Fitting a helical minibinder to a ribosomal protein acetyltransferase

The site on this target, a [ribosomal protein uS5]-alanine N-acetyltransferase from Pseudomonadota, mixes greasy and charged chemistry. A binder has to cover aromatic and aliphatic side chains on strands and loops, satisfy the polar groups among them, and lie against a helical surface carrying both acids and bases. All structures here are computer models, and the effects on binding are predicted by scoring them, not measured.

Target sequence: MNKDVIATARLQLRVLMPEHAAMLQEYLLTNRSHLAPWEPVRDEEFFSLEKCEERLLASSRLIDAGLAVHFAVCMDEKMIGICNFSNIVRGVFHACHLGYAIAEKQQGQGYMQEAVRAGIGHMFQQQGLHRVMANYVPENLRSAALLERLGFEKEGYAKSYLKINGVWRDHILTALVNVDN

Starting binder, 73 residues: NLIRKVFQVMFQFNNMGGDIEDLKELLEEMERVLKKVSKRADEGDELFEELEELLEVMADLLKDEIEEQEEEQ

Co-folded model of the target and the binder:
Amino acid sequence: MNKDVIATARLQLRVLMPEHAAMLQEYLLTNRSHLAPWEPVRDEEFFSLEKCEERLLASSRLIDAGLAVHFAVCMDEKMIGICNFSNIVRGVFHACHLGYAIAEKQQGQGYMQEAVRAGIGHMFQQQGLHRVMANYVPENLRSAALLERLGFEKEGYAKSYLKINGVWRDHILTALVNVDN
Amino acid sequence: NLIRKVFQVMFQFNNMGGDIEDLKELLEEMERVLKKVSKRADEGDELFEELEELLEVMADLLKDEIEEQEEEQ
Repeated sequence: MNKDVIATARLQLRVLMPEHAAMLQEYLLTNRSHLAPWEPVRDEEFFSLEKCEERLLASSRLIDAGLAVHFAVCMDEKMIGICNFSNIVRGVFHACHLGYAIAEKQQGQGYMQEAVRAGIGHMFQQQGLHRVMANYVPENLRSAALLERLGFEKEGYAKSYLKINGVWRDHILTALVNVDN
Repeated sequence: NLIRKVFQVMFQFNNMGGDIEDLKELLEEMERVLKKVSKRADEGDELFEELEELLEVMADLLKDEIEEQEEEQ
């Protein structure tokens, strides 16, 4: 039932299934304006219940194939953020990429750091990965500080890496290596 | 190099907006990259076999989203 739940001191990291689409929708709509500067441009249909259900179904396909682990960050049965591990490549890499976001009202409480640390622990210990990579736009000072506190090290600078809010943005490339694996 | 291009298209996939023209552009680039990856996988390179699997799933998801949007119009 909740076999993919990770509990922390204050939070639960949950893998959402398509039947949880309303929870995802509520999070996305509530935080739409707060997150928009950091995300690609979204049309109105993106936020519909049907599209949220479709994205969770697509997420389930990737997870079942072992190619991703997508966590909703929950507090008191309410989704307050995301902590996604994507692009899982094994073989000689044993690595993935981290993406995260948190509700505006929940910023400044250490919740994102708490969630990401637990998620990374899962990826290193249960998924057996060797490294987690994370990228951020240079202007995103909250991400820079968070990744530094978590021990991520800068590995590069990617020009015009992603189109965000209609504009191609540079990204700082960072990684965290599993010292136990 | 090819591995760098693979990671770039995968990052774009995970950060795509809903604009159908952007989705079509990404799918075209992903299919070009996938063709090169598949050639390396056919030559027995285990890393490219794993990259091929990931890219194939992503390309299928893009095709499904594009088809869905076209049907809604």

The binder's first helix lies across target Phe93, His97 and Tyr161. Its third helix runs from target Val89 past Leu67 and Arg61 toward Lys51 and Glu54. At each step, a script makes changes to the best design so far.

The first step, M16I/L54V, leaves predicted binding about the same. In the loop after the first helix, binder residue 16 loses its backbone hydrogen bond to target Arg42. On the third helix, the shorter Val54 still meets target Leu67 but no longer reaches Asn87. These losses appear to cost little, but the starting design stays.

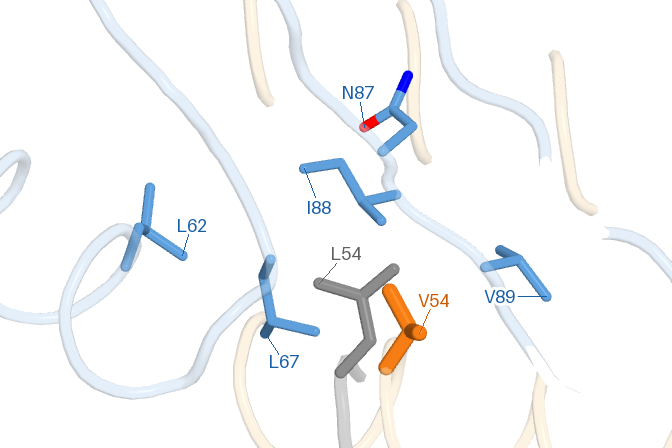
L54V among target Leu67, Asn87 and Val89, with the old side chain in gray, the new one in orange and target residues in blue. In every panel, a dashed line is a polar contact in that particular model; the text counts only contacts that most of the models share.

E50Q/D64Q also comes out about level by the score and is not kept. Both changes neutralize third-helix acids. Binder residue 50 gives up hydrogen bonding to the backbone of target Arg90 and Gly91, and residue 64 its salt bridge to Arg61. Such polar contacts may be worth little more than the interactions with water that they replace.

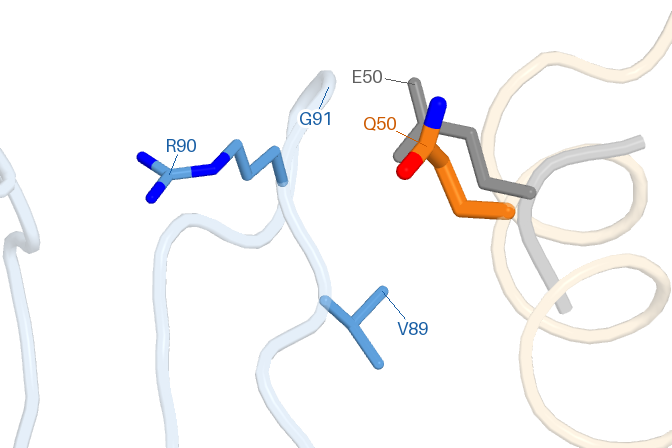
E50Q beside target Val89, Arg90 and Gly91.

With E65A/E68D the modelled interface improves, and both changes are carried forward. On the third helix, binder Glu65 pairs with target Lys51 but also sits near Glu54, whereas alanine makes no lasting contact. Shortening binder residue 68 takes it away from target Glu50, though Glu54 remains close. Reduced repulsion between acids plausibly outweighs the lost salt bridge.

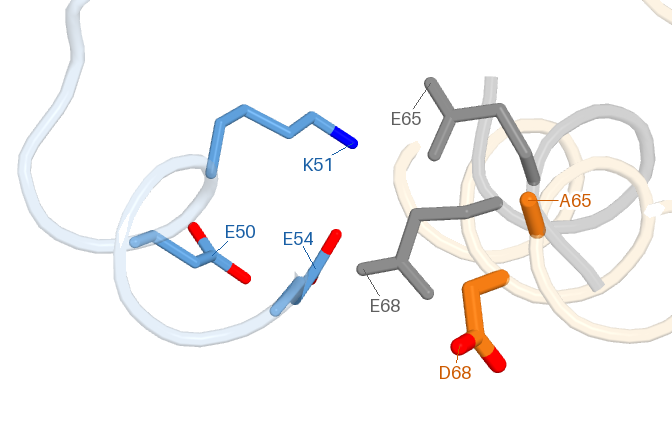
E65A and E68D with target Glu50, Lys51 and Glu54.

G17D/E72H is a poorer predicted binder and is dropped. In place of the binder's loop glycine, Asp17 gains contact with target Phe46 but brings a negative charge near Asp43. At the end of the third helix, His72 escapes the neighbouring target acids but forfeits the bridge to Lys51. Either change could be responsible.

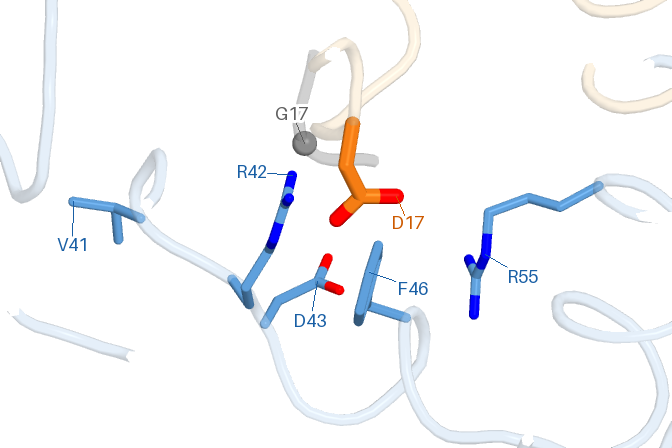
G17D near target Arg42, Asp43 and Phe46.

L61I/D64E is predicted to bind better and becomes the best design so far. Binder Ile61 rests against target Ala58, Arg61 and Leu62, just as leucine does, and Glu64 preserves the salt bridge to Arg61. The different branching or the longer acid may fit more comfortably, but the contacts themselves do not explain the gain.

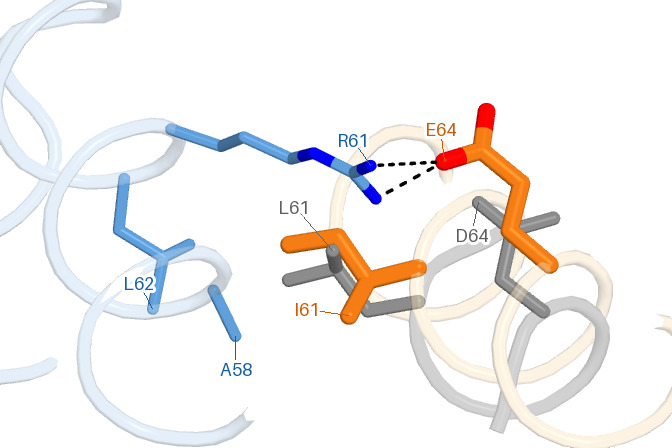
L61I and D64E against target Ala58, Arg61 and Leu62.

After R4K/N14D, both on the first helix, the modelled interaction gets much weaker, so neither is kept. Binder Arg4 leans on target Tyr161, while lysine finds no stable partner. Binder Asp14 retains the hydrogen bond to target Asn87 and adds one to Ser86, but neutral partners may not repay the cost of stripping water from a charged group.

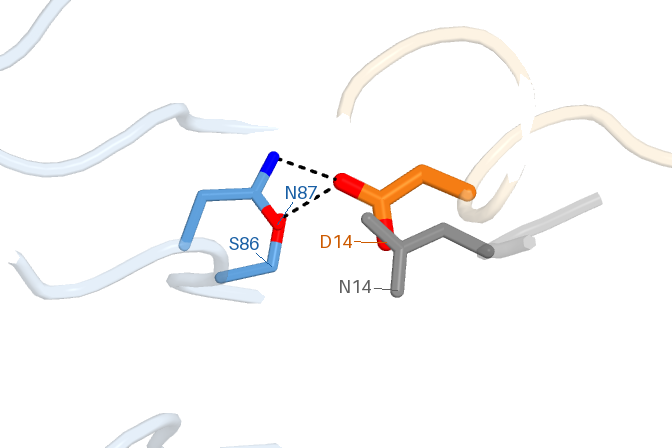
N14D with target Ser86 and Asn87.

I61L/E72P is inferior by the score and is set aside. The restored binder Leu61 touches the same target residues as isoleucine. Pro72 holds no contact with the target and, lacking a backbone NH, may fray the end of the helix. The two effects cannot be separated.

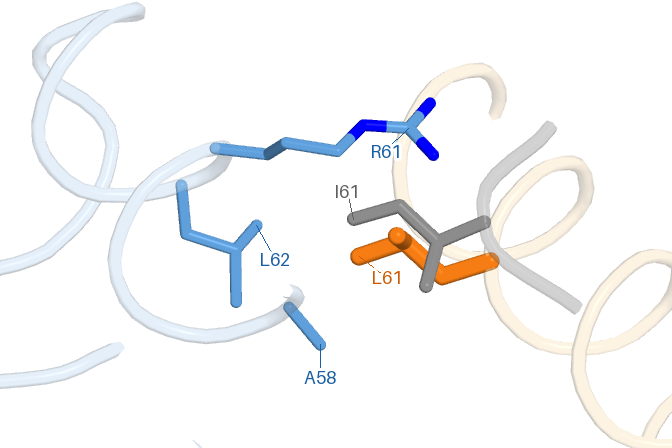
I61L beside target Ala58, Arg61 and Leu62.

Q8M/E64F is predicted to bind far worse and is discarded. The binder can no longer be placed reliably, so its new contacts are unknown. Chemically, methionine cannot reproduce the hydrogen bond from first-helix Gln8 to the backbone of target Tyr161, nor can phenylalanine replace the salt bridge from binder Glu64 to target Arg61.

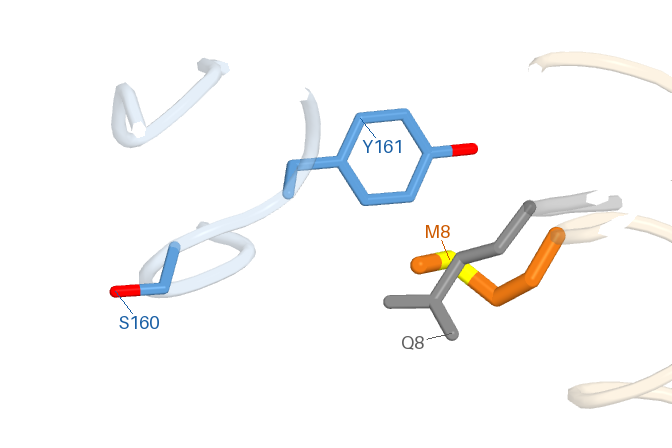
Q8M with target Ser160 and Tyr161.

Under Q8R/I61E the modelled interface deteriorates sharply, and the pair is rejected. Binder Arg8 only grazes target Tyr161, without glutamine's hydrogen bond. Binder Glu61 forms a salt bridge to target Arg61 and still meets Ala58, but lets go of Leu62. A carboxylate probably sits poorly on this largely nonpolar patch, even with a charged partner nearby.

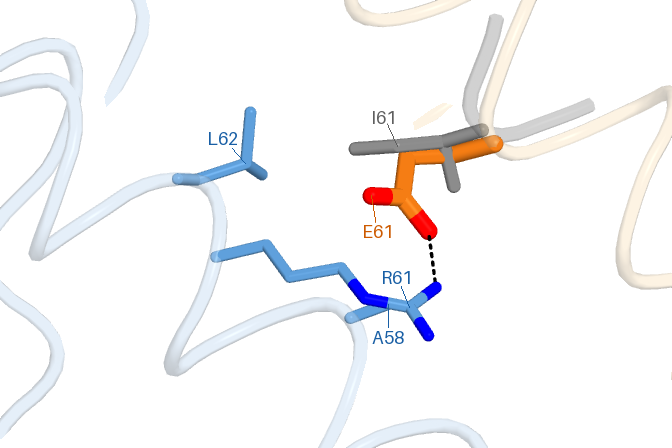
I61E among target Ala58, Arg61 and Leu62.

Q8M/F11H makes little difference to predicted binding and is not adopted. Binder Met8 lies against target Tyr161 without the hydrogen bond. One helical turn along, His11 keeps phenylalanine's contact with target Leu162 but loses His97 and Tyr161. In this combination, at least, both Gln8 and Phe11 appear replaceable.

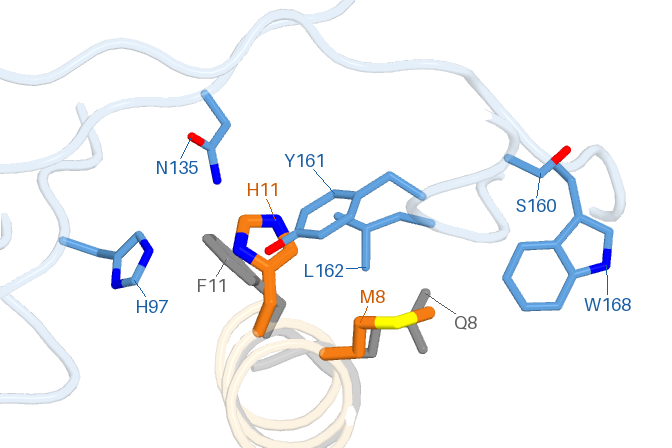
Q8M and F11H with target His97, Tyr161, Leu162 and Trp168.

M16L/E46I gives a weaker modelled interaction, so the best design so far stands. Binder residue 16 only brushes target Arg42 in either form. On the third helix, Glu46 touches target Val92, and isoleucine fails to hold that contact despite being more hydrophobic, which may account for the decline.

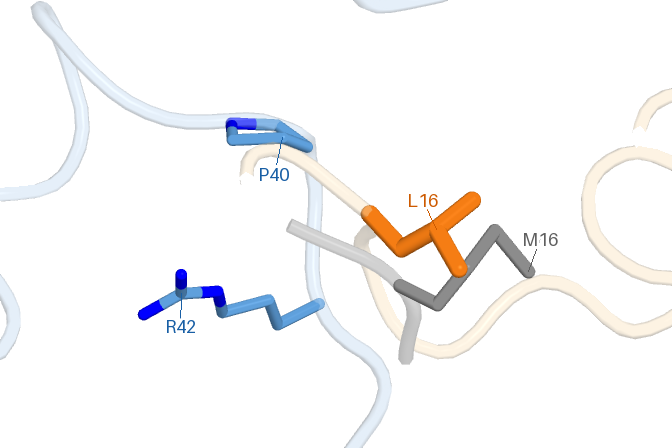
M16L near target Pro40 and Arg42.

F11A/M16L is roughly equal by the score and is not carried forward. Even alanine at binder position 11 reaches target Tyr161 and Leu162, though not His97, and Leu16 stays at the fringe of the interface. That M16L is tolerated here casts suspicion on E46I in the previous step, without proving the case.

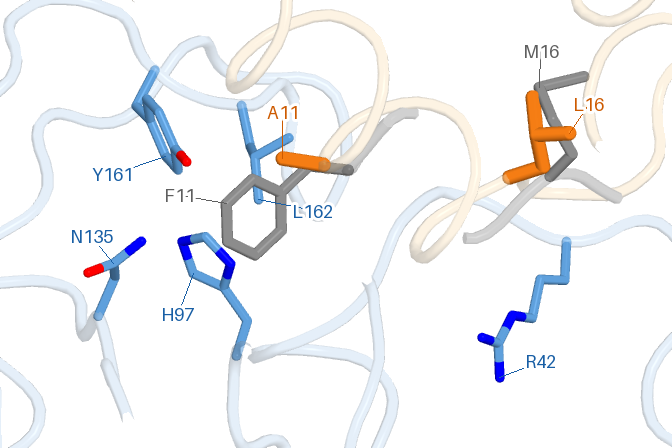
F11A and M16L with target Arg42, His97, Tyr161 and Leu162.

F11L/D68R is a better predicted binder, and both changes are kept. Binder Leu11 covers target His97, Tyr161 and Leu162 with less bulk than phenylalanine. Binder Asp68 has no persistent partner by now, whereas the long, positive arginine lies along target Glu54 and forms a salt bridge with it. The new charge pair is an attractive explanation, although leucine may contribute too.

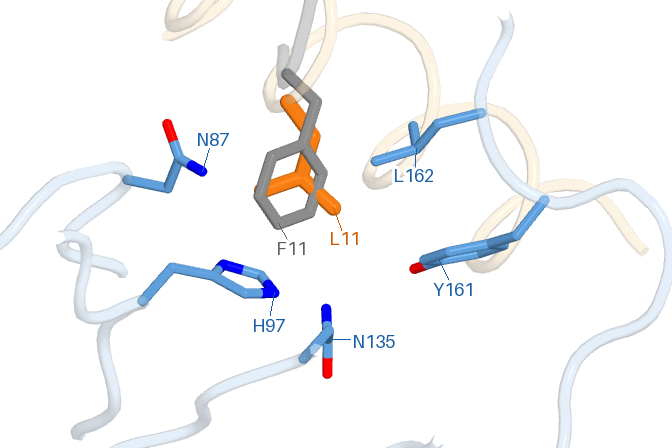
F11L among target His97, Tyr161 and Leu162.

With Q8M/E72Y the design is predicted to bind much worse, and neither change stays. Binder Met8 loses the hydrogen bond and most of the contact with target Tyr161, while binder Leu11 slips off target Leu162. Tyr72 gives up the salt bridge to target Lys51. Since Q8M is tolerated alongside F11H, position 72 is the likelier cause, though the background now differs.

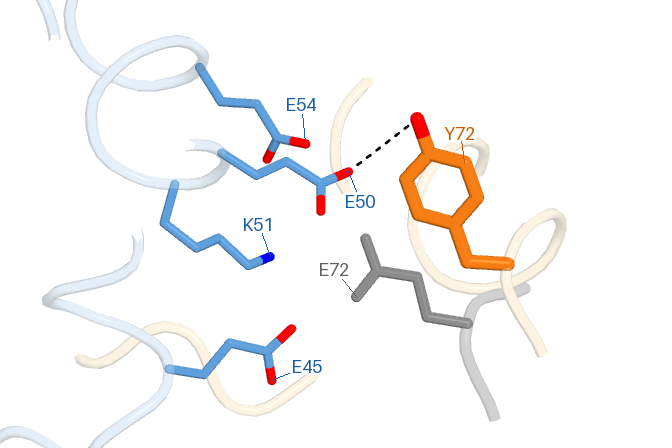
E72Y beside target Glu45, Glu50, Lys51 and Glu54.

E46A/E72T proves far inferior by the score and is dropped. Binder Glu46 only skims target Gly91 at this point, Glu72 pairs with target Lys51, and neither replacement keeps a contact. Every replacement of Glu72 so far accompanies a decline, but always with a second change. The bridge is also absent from the design that receives E72P, so it cannot be the whole explanation.

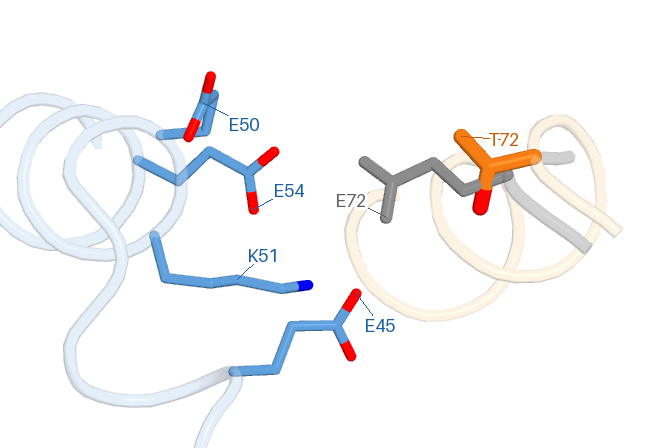
E72T with target Glu45, Glu50, Lys51 and Glu54.

F7L/N15D, both on the first helix, makes the modelled interaction much weaker and is not kept. Binder Phe7 nestles against target Phe93 and His97, an aromatic surface that leucine scarcely reaches. Binder Asp15 keeps a backbone hydrogen bond to target Arg42 and adds contact with Pro40. Lost ring packing is a plausible cause, although the added charge could also matter.

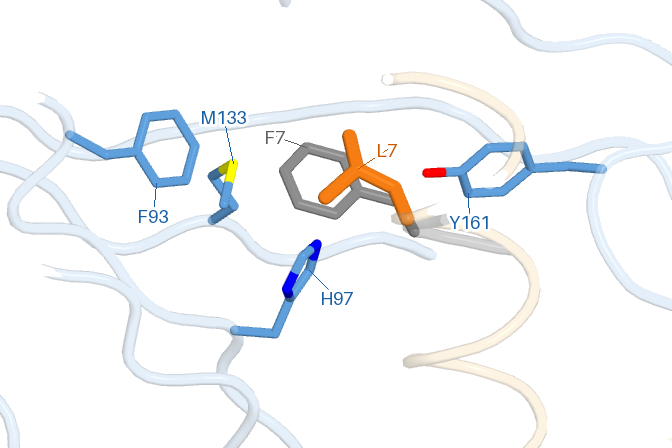
F7L near target Phe93, His97, Met133 and Tyr161.

The best design overall carries F11L/L61I/D64E/E65A/E68R, with position 68 reaching arginine by way of aspartate. It is predicted to bind far better than the start, and its interface is modelled with confidence.

Final sequence: NLIRKVFQVMLQFNNMGGDIEDLKELLEEMERVLKKVSKRADEGDELFEELEELLEVMADILKEAIERQEEEQ

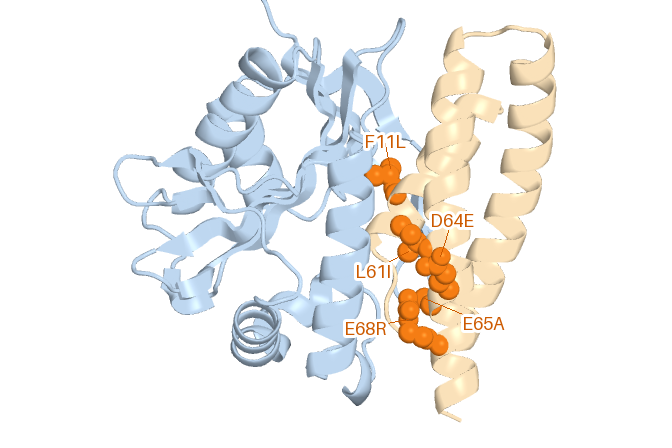
The whole final complex, with the target in pale blue, the binder in pale orange and side chains that differ from the start as orange spheres.

The predictions favor two hydrophobic helical faces edged with matched polar groups. On the binder's first helix, that means aromatic Phe7 against target Phe93 and His97, and leucine at the fairly tolerant position 11 against His97, Tyr161 and Leu162. Around them, binder Arg4 and Gln8 hydrogen-bond to the target backbone at Lys159 and Tyr161, and neutral Asn14 to target Asn87. On the third helix, aliphatic residues at 47, 51, 54, 57 and 61 follow the target from Phe93 and Val89 to Leu67 and Leu62.

Along the charged stretch, the favored binder has acids at 60 and 64 for target Arg61, a small neutral residue at 65, arginine at 68 for target Glu54, and glutamate retained at 72 near target Lys51. Because the changes all come in pairs, the cautions are inferences: avoid crowding acids around target Glu54, introducing them at binder positions 14, 15, 17 or 61, or giving up binder Phe7, Glu46 or Glu72.